The target is a DUF5678 domain-containing protein from Streptosporangiales.

Target sequence: MTSELAERKRALELLRTAFPDYRIVFSKGRWVAVSAGSPPEVFFAESPSRLCGQLFQAQLRAGGTVVPFRRAVPPRDGTAEAAP

Starting nanobody, numbered sequentially along the chain: QVQLVESGGGLVQAGGSLRLSCAASGRTSGITIMGWFRQAPGKEREFVAAILLLTDFTYYADSVKGRFTISRDNAKNTVYLQMNSLKPEDTAVYYCAAISPGGSRFGLSTANYWGQGTQVTVSS

The two are predicted to dock like this:
């Protein structure tokens, strides 16, 4: 296994662990995440760091059933739900 | 529930440093990701840095790589953002954020938490 492939595999594992509500793949030189929702959201990024930022921001907008301090950002509609 | 409280913001000259803190309290055991976002006047909120609490792995926005470091202190449920080589473009309100992503072993929906924000101003 090449060093580049090993690093890619590790990045996929870390991202999938951090964002279990998304299907995350590396395809055609790009990092791709697809939400479980309907309609699904699709995110493209050139690096795992960029994808992490996009997904973190997206989950913060979508989650909201438990939000004790909301003065910084109003919640968006929608709740991200995980499959068991 | 979880409460996030930021501290450490202020006025600093370009080239200087600041260290932000975010203390989490309450039922923190379900939080798997903490991080920082910022919003400059007239701009959309943007991602700055994240730390994965299970692994301590970190991610950074391209604009802050090499200058900012996110870290944590497990004993205090506190996350830090060390900001070095500050530029006027780093001027913003910095928000701590945390999520408990869906798919936990209890099947709970994703929950999000935000702090109230702390102002960082970098002067020329």
């Amino acid at each position: 296994m090449t060093s580049e492939l090993a690093e890619r595999k590790r990045a996929l594992e870390l991202l999938r662990t951090a964002f279990p509500d998304y299907r995350i793949v590396f395809s055609k030189g790009r990092w791709v995440a697809v939400s479980a929702g309907s309609p699904p959201e699709v995110f493209f990024a050139e690096s795992p760091s960029r994808l992490c930022g996009q997904l973190f921001q997206a989950q913060l907008r979508a989650g909201g059933t438990v939000v004790p301090f909301r003065r910084a950002v109003p919640p968006r509609d929608g709740t991200a739900e995980a499959a068991p | 529930q979880v409460q996030l409280v930021e501290s450490g913001g202020g006025l600093v000259q370009a080239g200087g440093s600041l260290r932000l803190s975010c203390a989490a309290s309450g039922r923190t055991s379900g939080i798997t990701i903490m991080g920082w976002f910022r919003q400059a006047p007239g701009k959309e909120r943007e991602f700055v840095a994240a730390i994965l609490l299970l692994t301590d792995f970190t991610y950074y926005a391209d604009s802050v790589k090499g200058r900012f470091t996110i870290s944590r202190d497990n004993a205090k449920n506190t996350v830090y953002l060390q900001m070095n080589s500050l530029k006027p473009e780093d001027t913003a309100v910095y928000y701590c954020a945390a999520i408990s992503p869906g798919g936990s072993r209890f099947g709970l929906s994703t929950a999000n938490y935000w702090g109230q924000g702390t102002q960082v101003t970098v002067s020329s």

Nothing here is measured experimentally: the structures and binding effects are all computational predictions.

## Variant 1: Late in CDR3

Is p.Ser109Gln/p.Tyr113Lys predicted to outperform the starting design?

Result: Yes, it is predicted to bind better, and it becomes the parent, the design that further substitutions build on. Binder Ser109 grazes target Thr65, while Gln109 has no stable partner. Tyr113 rests on target Pro68, while Lys113 only brushes target Leu60. The pose shifts, and binder Thr110 loses its hydrogen bond to target Asp21. These contacts do not explain the gain.

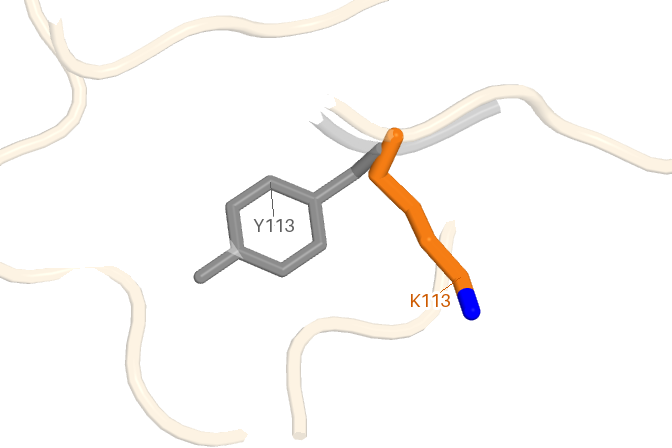
The p.Tyr113Lys site, with the old binder overlaid on the new pose: old side chain gray, new one orange, and target residues blue, though none is close enough to appear here. These views use one predicted model apiece and draw its polar contacts as dashes; some don't hold up in repeat predictions, and the text doesn't count them.

## Variant 2: Arginine and asparagine

Is predicted binding gained or reduced with p.Arg105Gly/p.Asn112Thr?

Result: Sharply reduced, so the parent stays. In CDR3, Arg105 has no lasting target contact, but Asn112 hydrogen-bonds to the backbone of target Gln59 and touches target Gly64. The variant cannot be placed reliably. Threonine may be too short for that bond, or glycine may loosen the loop.

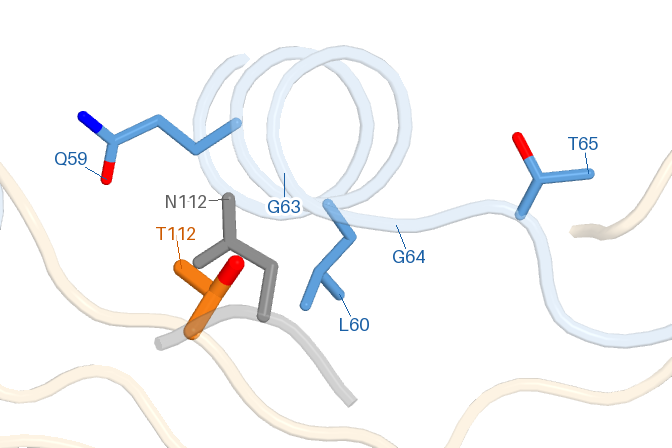
The p.Asn112Thr site beside target Gln59, Leu60 and Gly64.

## Variant 3: Two leucines

Does p.Leu52Met/p.Leu108Glu impair predicted binding?

Result: Yes, and both substitutions are dropped. In CDR2, Met52 meets target Leu14 and Ala18 just as leucine does, and binder Phe57 gains contact with target Arg10. Position 108 in CDR3 has no consistent partner before or after. The contacts offer no clear reason for the loss.

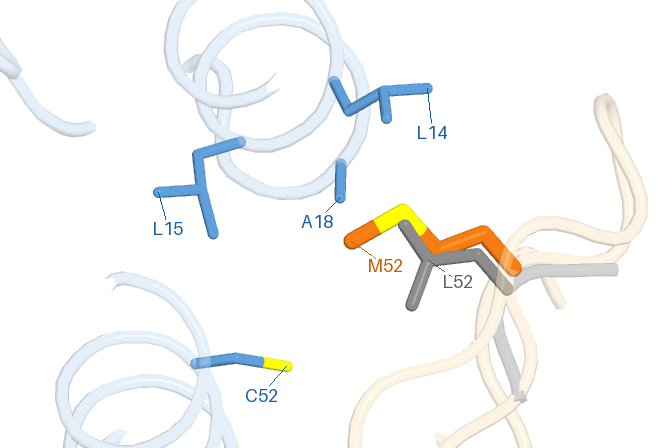
The p.Leu52Met site with target Leu14, Leu15, Ala18 and Cys52.

## Variant 4: Aromatic side chains

Is p.Phe57Tyr/p.Ile99Phe predicted to bind better than the parent?

Result: No, it underperforms in the prediction. Tyr57 in CDR2 keeps phenylalanine's contact with target Leu14. In CDR3, Ile99 sits against target Phe56, Gln59 and Leu60, and Phe99 trades Leu60 for Phe19. The pose moves, and binder Thr32 gains a hydrogen bond to the backbone of target Ala18. The ring at 99 may fit less snugly, though the added hydroxyl at 57 could also matter.

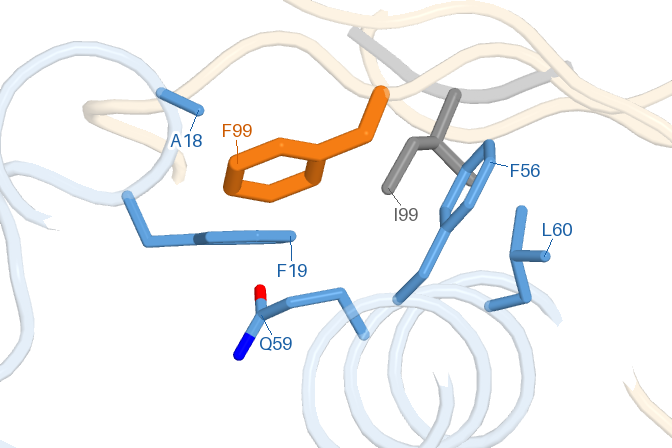
The p.Ile99Phe site among target Phe19, Phe56, Gln59 and Leu60.

## Variant 5: Threonine and proline

Does predicted binding rise or fall with p.Thr55Gly/p.Pro101Leu?

Result: It falls, and the parent is kept. Thr55 in CDR2 leans on target Leu14, whereas glycine only skims Leu14 and Arg10. Leu101 in CDR3 retains proline's contact with target Pro20. As the binder shifts, its Leu54 reaches target Thr17 and its Tyr59 loses target Leu15. Both substitutions free up the backbone, which may make the loops costlier to fix in place.

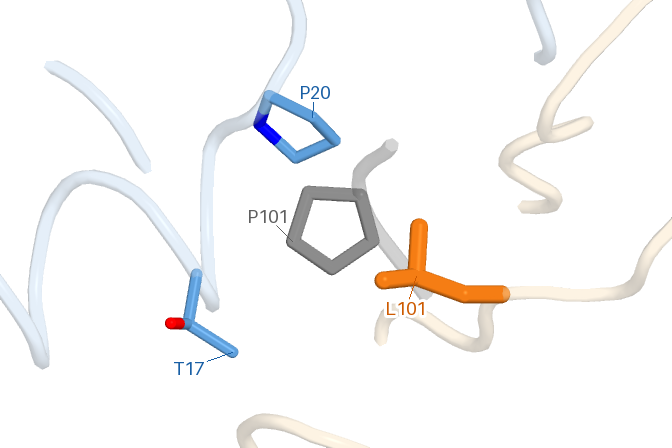
The p.Pro101Leu site near target Thr17 and Pro20, with the old binder overlaid on the new pose.

## Variant 6: Alanine in and out

Is p.Leu54Ala/p.Ala97Ile predicted to weaken binding?

Result: Yes, a large loss is predicted. Leu54 in CDR2 hardly reaches target Thr17, while Ala97, at the base of CDR3, lies against target Phe56 and Leu60. No dependable pose emerges. Crowding by the larger isoleucine is plausible, although it is not tested alone.

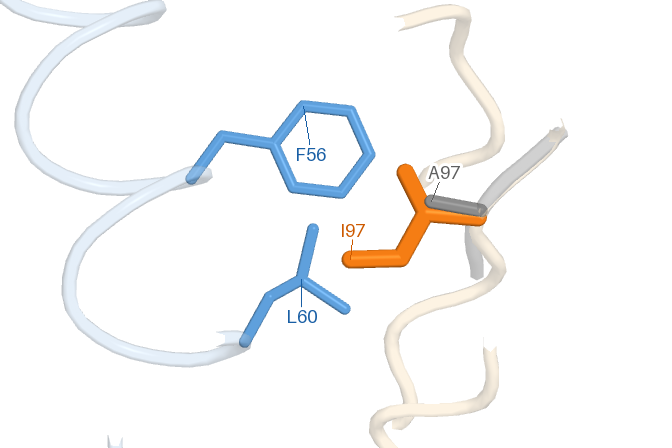
The p.Ala97Ile site with target Phe56 and Leu60, overlaid on the parent's pose.

## Variant 7: Two phenylalanines

Does p.Leu52Phe/p.Arg105Phe beat the parent in predicted binding?

Result: No, it does worse. Phe52 keeps leucine's contacts with target Leu14 and Ala18 and adds target Cys52. Phe105 finds target Phe69, where arginine has no regular partner. But the pose changes, separating binder Ile33 from target Phe19 and binder Tyr59 from target Leu15. The new contacts seem to come at the expense of established ones.

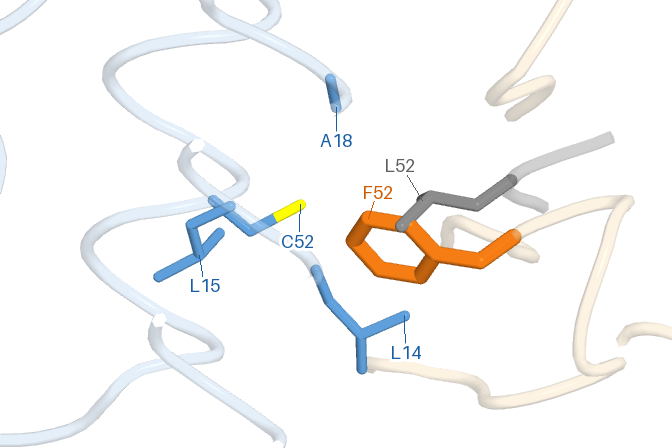
The p.Leu52Phe site with target Leu14, Leu15, Ala18 and Cys52.

## Variant 8: The middle of CDR3

Is predicted binding gained or reduced with p.Gly102Arg/p.Phe106Thr?

Result: Gained, and this becomes the parent. The backbone of Gly102 hydrogen-bonds to target Asp21, but in the shifted pose Arg102 has no persistent contact. Neither Phe106 nor Thr106 holds on to the target. The contacts leave the gain unexplained, and neither substitution can take the credit alone.

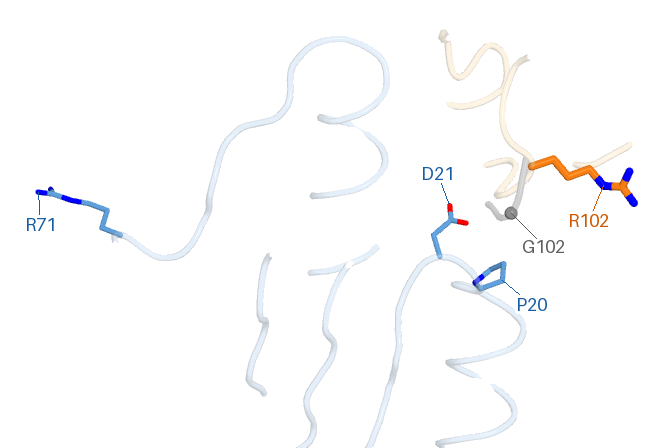
The p.Gly102Arg site with target Pro20, Asp21 and Arg71.

## Variant 9: Positions 52 and 113

Does p.Leu52Gly/p.Lys113Tyr impair predicted binding?

Result: Yes, severely. Gly52 gives up leucine's hold on target Leu14 and Ala18, and the restored Tyr113 lacks even lysine's faint contact with target Leu60. The binder resettles: its Thr32 meets target Ala18, but its Tyr59 loses target Leu15 and Pro48. Removing a nonpolar side chain probably leaves a gap, and the pair also undoes part of variant 1.

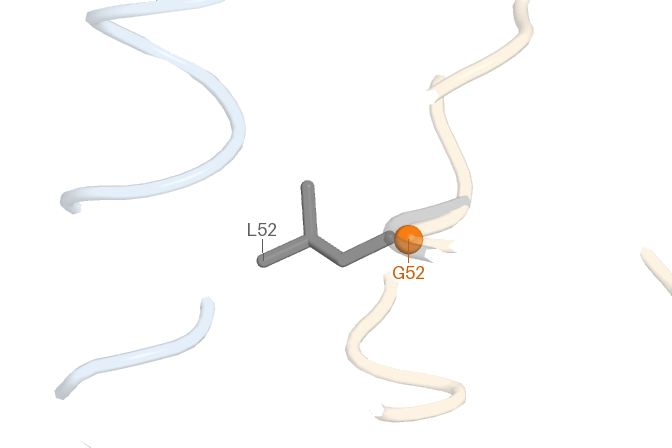
The p.Leu52Gly site, with the old binder overlaid on the new pose and no target residue near enough to draw.

## Variant 10: Asparagine at 59

Is p.Tyr59Asn predicted to outperform the parent?

Result: No, it is predicted to fall far short. Tyr59 in CDR2 spans target Leu15, Pro48, Ser49 and Cys52, and with asparagine there is no trustworthy pose. This single substitution isolates the position, suggesting that a small polar amide cannot cover the surface that the broad ring does.

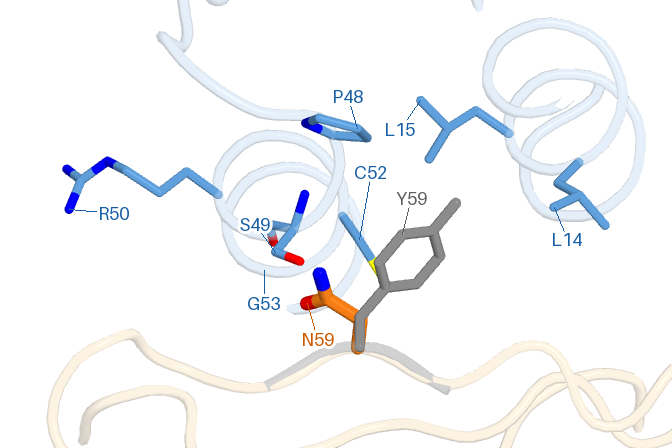
The p.Tyr59Asn site with target Leu15, Pro48, Ser49 and Cys52, overlaid on the parent's pose.

## Variant 11: CDR1 and CDR2

Which way does predicted binding move with p.Ile33Thr/p.Thr55Gly?

Result: Steeply down. Ile33 in CDR1 touches target Phe19 and Phe56, while the smaller, more polar threonine keeps only Phe56. Gly55 loses threonine's contact with target Leu14. The pose shifts, parting binder Ala97 from target Phe56 and breaking the bond from binder Asn112 to target Gln59. Both substitutions remove nonpolar surface, so both may contribute.

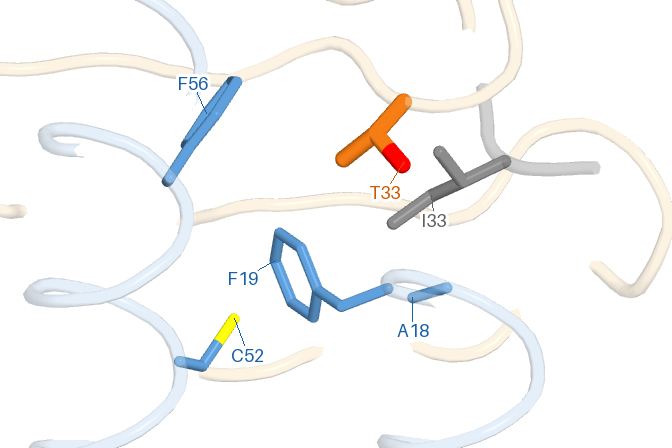
The p.Ile33Thr site with target Ala18, Phe19, Cys52 and Phe56.

## Variant 12: Positions 35 and 57

Is p.Gly35Ala/p.Phe57Ile predicted to harm binding?

Result: Yes, the predicted loss is large. Position 35 in CDR1 just grazes target Phe56 either way, while Ile57 contacts target Arg10 in place of phenylalanine's partner, Leu14. In the altered pose, binder Tyr59 picks up target Ala11 and Leu14, but binder Ile33 loses target Phe19 and Phe56. Either the added methyl or the missing ring could be displacing the binder.

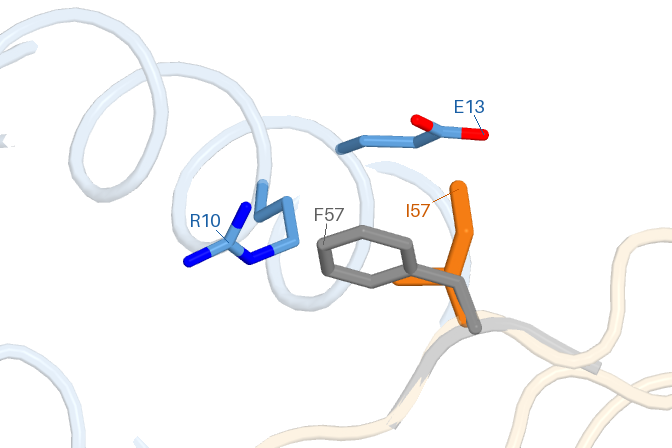
The p.Phe57Ile site near target Arg10 and Glu13, with the old binder overlaid on the new pose.

## Variant 13: Polar residues in CDR2

Is p.Leu52Thr/p.Tyr59Arg predicted to bind better than the parent?

Result: No, its predicted binding is far worse, with no reliable pose. Leu52 covers target Leu14 and Ala18, and Tyr59 covers the neighboring patch around target Leu15 and Pro48. A short polar side chain and a charged one probably suit this largely nonpolar surface poorly.

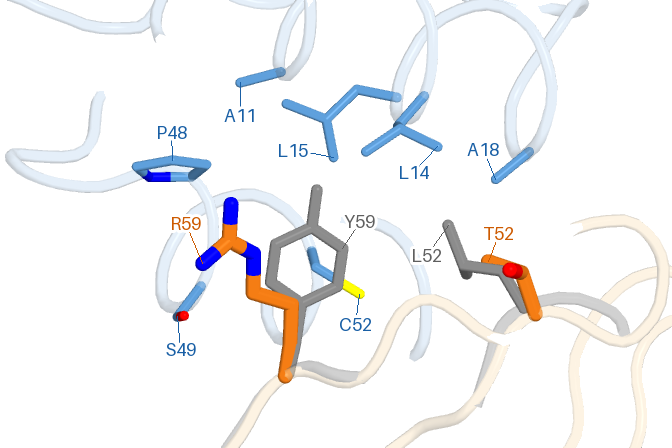
The p.Leu52Thr/p.Tyr59Arg sites with target Leu14, Leu15, Ala18 and Pro48, overlaid on the parent's pose.

## Variant 14: An isomer at 33

Is predicted binding gained or reduced with p.Ile33Leu?

Result: Gained, making this the new parent. Leu33 contacts target Phe19 and Phe56, as isoleucine does. The pose adjusts, and binder Leu52 now reaches target Thr17. The gain belongs to this one substitution. Leucine is just as large but branches farther from the backbone, which may fit the target's rings better.

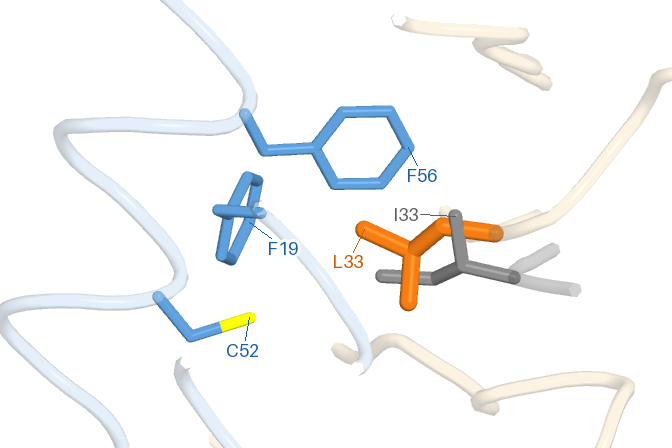
The p.Ile33Leu site with target Phe19, Cys52 and Phe56.

## Variant 15: An isomer at 52

Does p.Leu52Ile impair predicted binding?

Result: No, it stays about level, and the parent is retained. Leu52 touches target Thr17 and Ala18, while Ile52, in a shifted pose, touches Leu14 and Ala18. Either branched nonpolar side chain appears able to cover this stretch of helix.

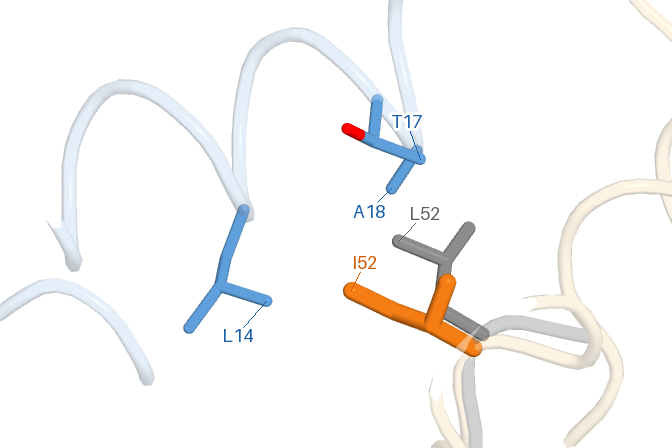
The p.Leu52Ile site with target Leu14, Thr17 and Ala18.

## Variant 16: Positions 33 and 112

Does p.Leu33Ile/p.Asn112Tyr outperform the parent in predicted binding?

Result: No, it underperforms. Ile33 keeps target Phe19 and Phe56 and adds Ala18. Tyr112 rests on target Leu60, without asparagine's hydrogen bond to target Gln59. The pose moves, and binder Ile99 loses target Phe19 and Leu60. Reversing variant 14 probably accounts for some of the loss, so the cost of Tyr112 is uncertain.

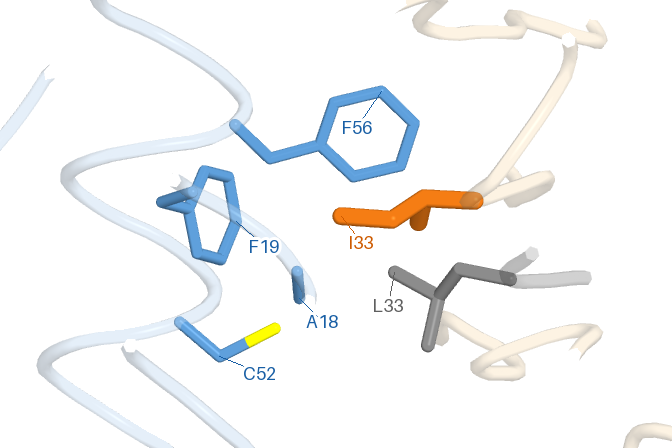
The p.Leu33Ile site with target Ala18, Phe19, Cys52 and Phe56.

## Variant 17: Glutamine at 59

Does predicted binding rise or fall with p.Tyr59Gln?

Result: It falls a long way. Gln59 hydrogen-bonds to both the backbone and side chain of target Ser49, but abandons tyrosine's contacts with target Leu15, Pro48 and Cys52. The binder shifts, and its framework Arg45 loses a backbone hydrogen bond to target Gln57. New polar bonds apparently cannot replace the ring's broad coverage.

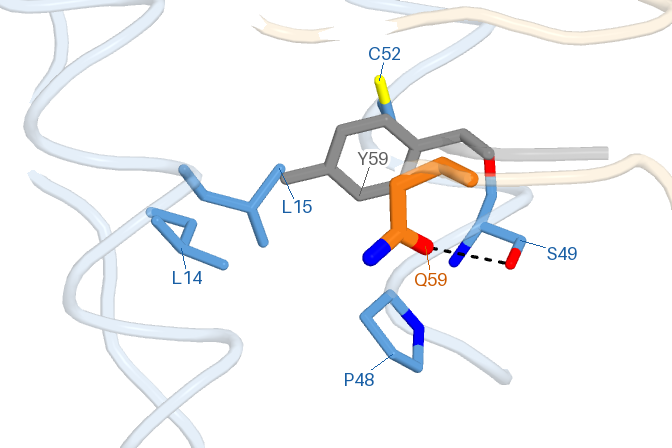
The p.Tyr59Gln site with target Leu15, Pro48, Ser49 and Cys52.

## Variant 18: Positions 33 and 99

Is p.Leu33Tyr/p.Ile99Leu predicted to weaken binding?

Result: Yes, predicted binding drops heavily, and the pose is unresolved. Leu33 and Ile99 both press against target Phe19 and Phe56, with Ile99 also reaching target Gln59 and Leu60. Tyrosine may be too bulky for this shared space, or leucine may be the wrong shape at 99.

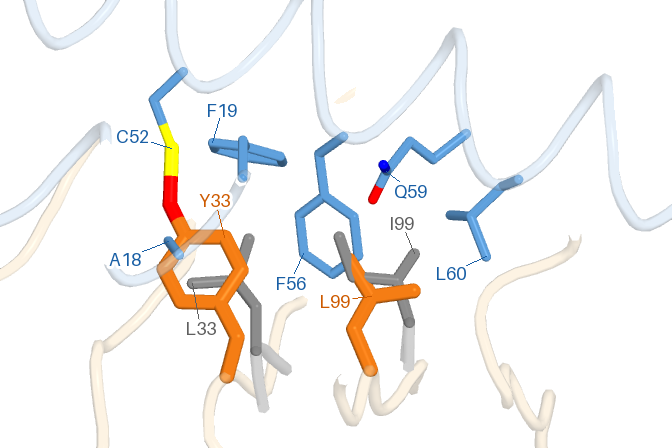
The p.Leu33Tyr/p.Ile99Leu sites with target Phe19, Phe56, Gln59 and Leu60.

## Variant 19: Positions 97 and 102

Is p.Ala97His/p.Arg102Leu predicted to outperform the parent?

Result: No, it is predicted to be far worse and cannot be positioned with confidence. Ala97 fits against target Phe56 and Leu60, while Arg102 only brushes target Pro20 and Asp21. As in variant 6, crowding at 97 is a likely cause, though neither variant isolates it.

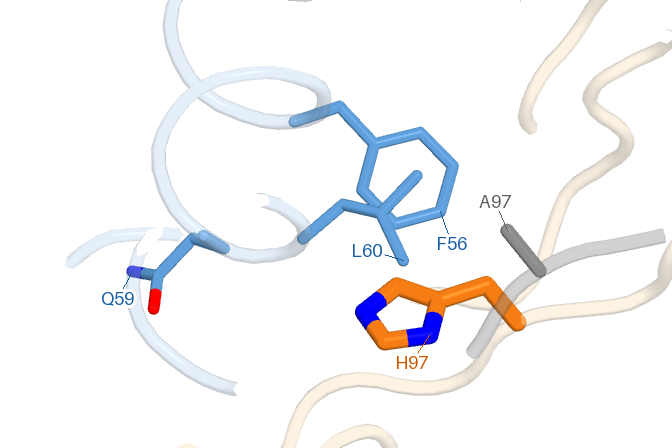
The p.Ala97His site with target Phe56, Gln59 and Leu60.

## What the target wants

The best design is variant 14, carrying p.Ile33Leu/p.Gly102Arg/p.Phe106Thr/p.Ser109Gln/p.Tyr113Lys. It is predicted to bind far better than the starting nanobody, and its interface is modelled with confidence.

Final sequence: QVQLVESGGGLVQAGGSLRLSCAASGRTSGITLMGWFRQAPGKEREFVAAILLLTDFTYYADSVKGRFTISRDNAKNTVYLQMNSLKPEDTAVYYCAAISPRGSRTGLQTANKWGQGTQVTVSS

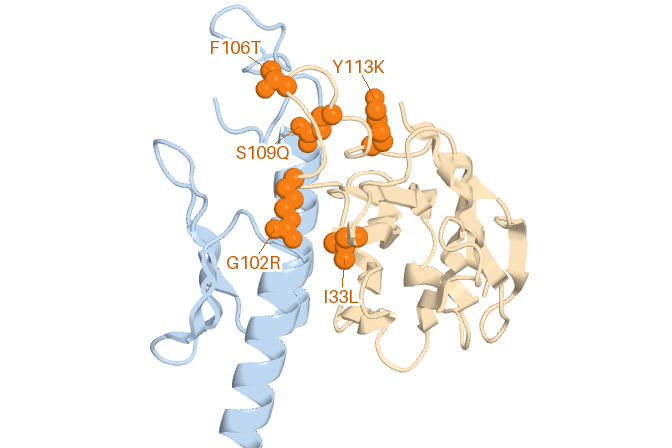
The final complex, with the target pale blue, the binder pale orange and side chains that differ from the start as orange spheres.

The predictions favor a close nonpolar fit around target Phe19, Phe56 and Leu60. Binder Leu33, Ala97 and Ile99 supply it, along with Phe37, Phe47, Ala50 and Trp114, which were never varied. Leucine beats isoleucine at 33, while paired substitutions suggest keeping 97 small and 99 as isoleucine.

In CDR2, the clearest preference is for tyrosine at 59, across target Leu15, Pro48, Ser49 and Cys52. Leucine or isoleucine suits 52, against target Ala18, with Thr55 and Phe57 covering target Leu14.

Polar contacts complete the modelled interface: binder Asn112 bonds to the backbone of target Gln59, the backbones of binder Arg45 and Tyr60 bond to target Gln57 and Ser49 respectively, and binder Asp62 forms a salt bridge with target Arg50. The four CDR3 substitutions are favored as pairs, for reasons the contacts do not reveal.

Above all, the predictions argue against trading the ring at 59 for a polar side chain. More tentatively, they disfavor bulk at 97, tyrosine or threonine at 33, glycine at 52 or 55, and new contacts that pull the binder away from this nonpolar surface.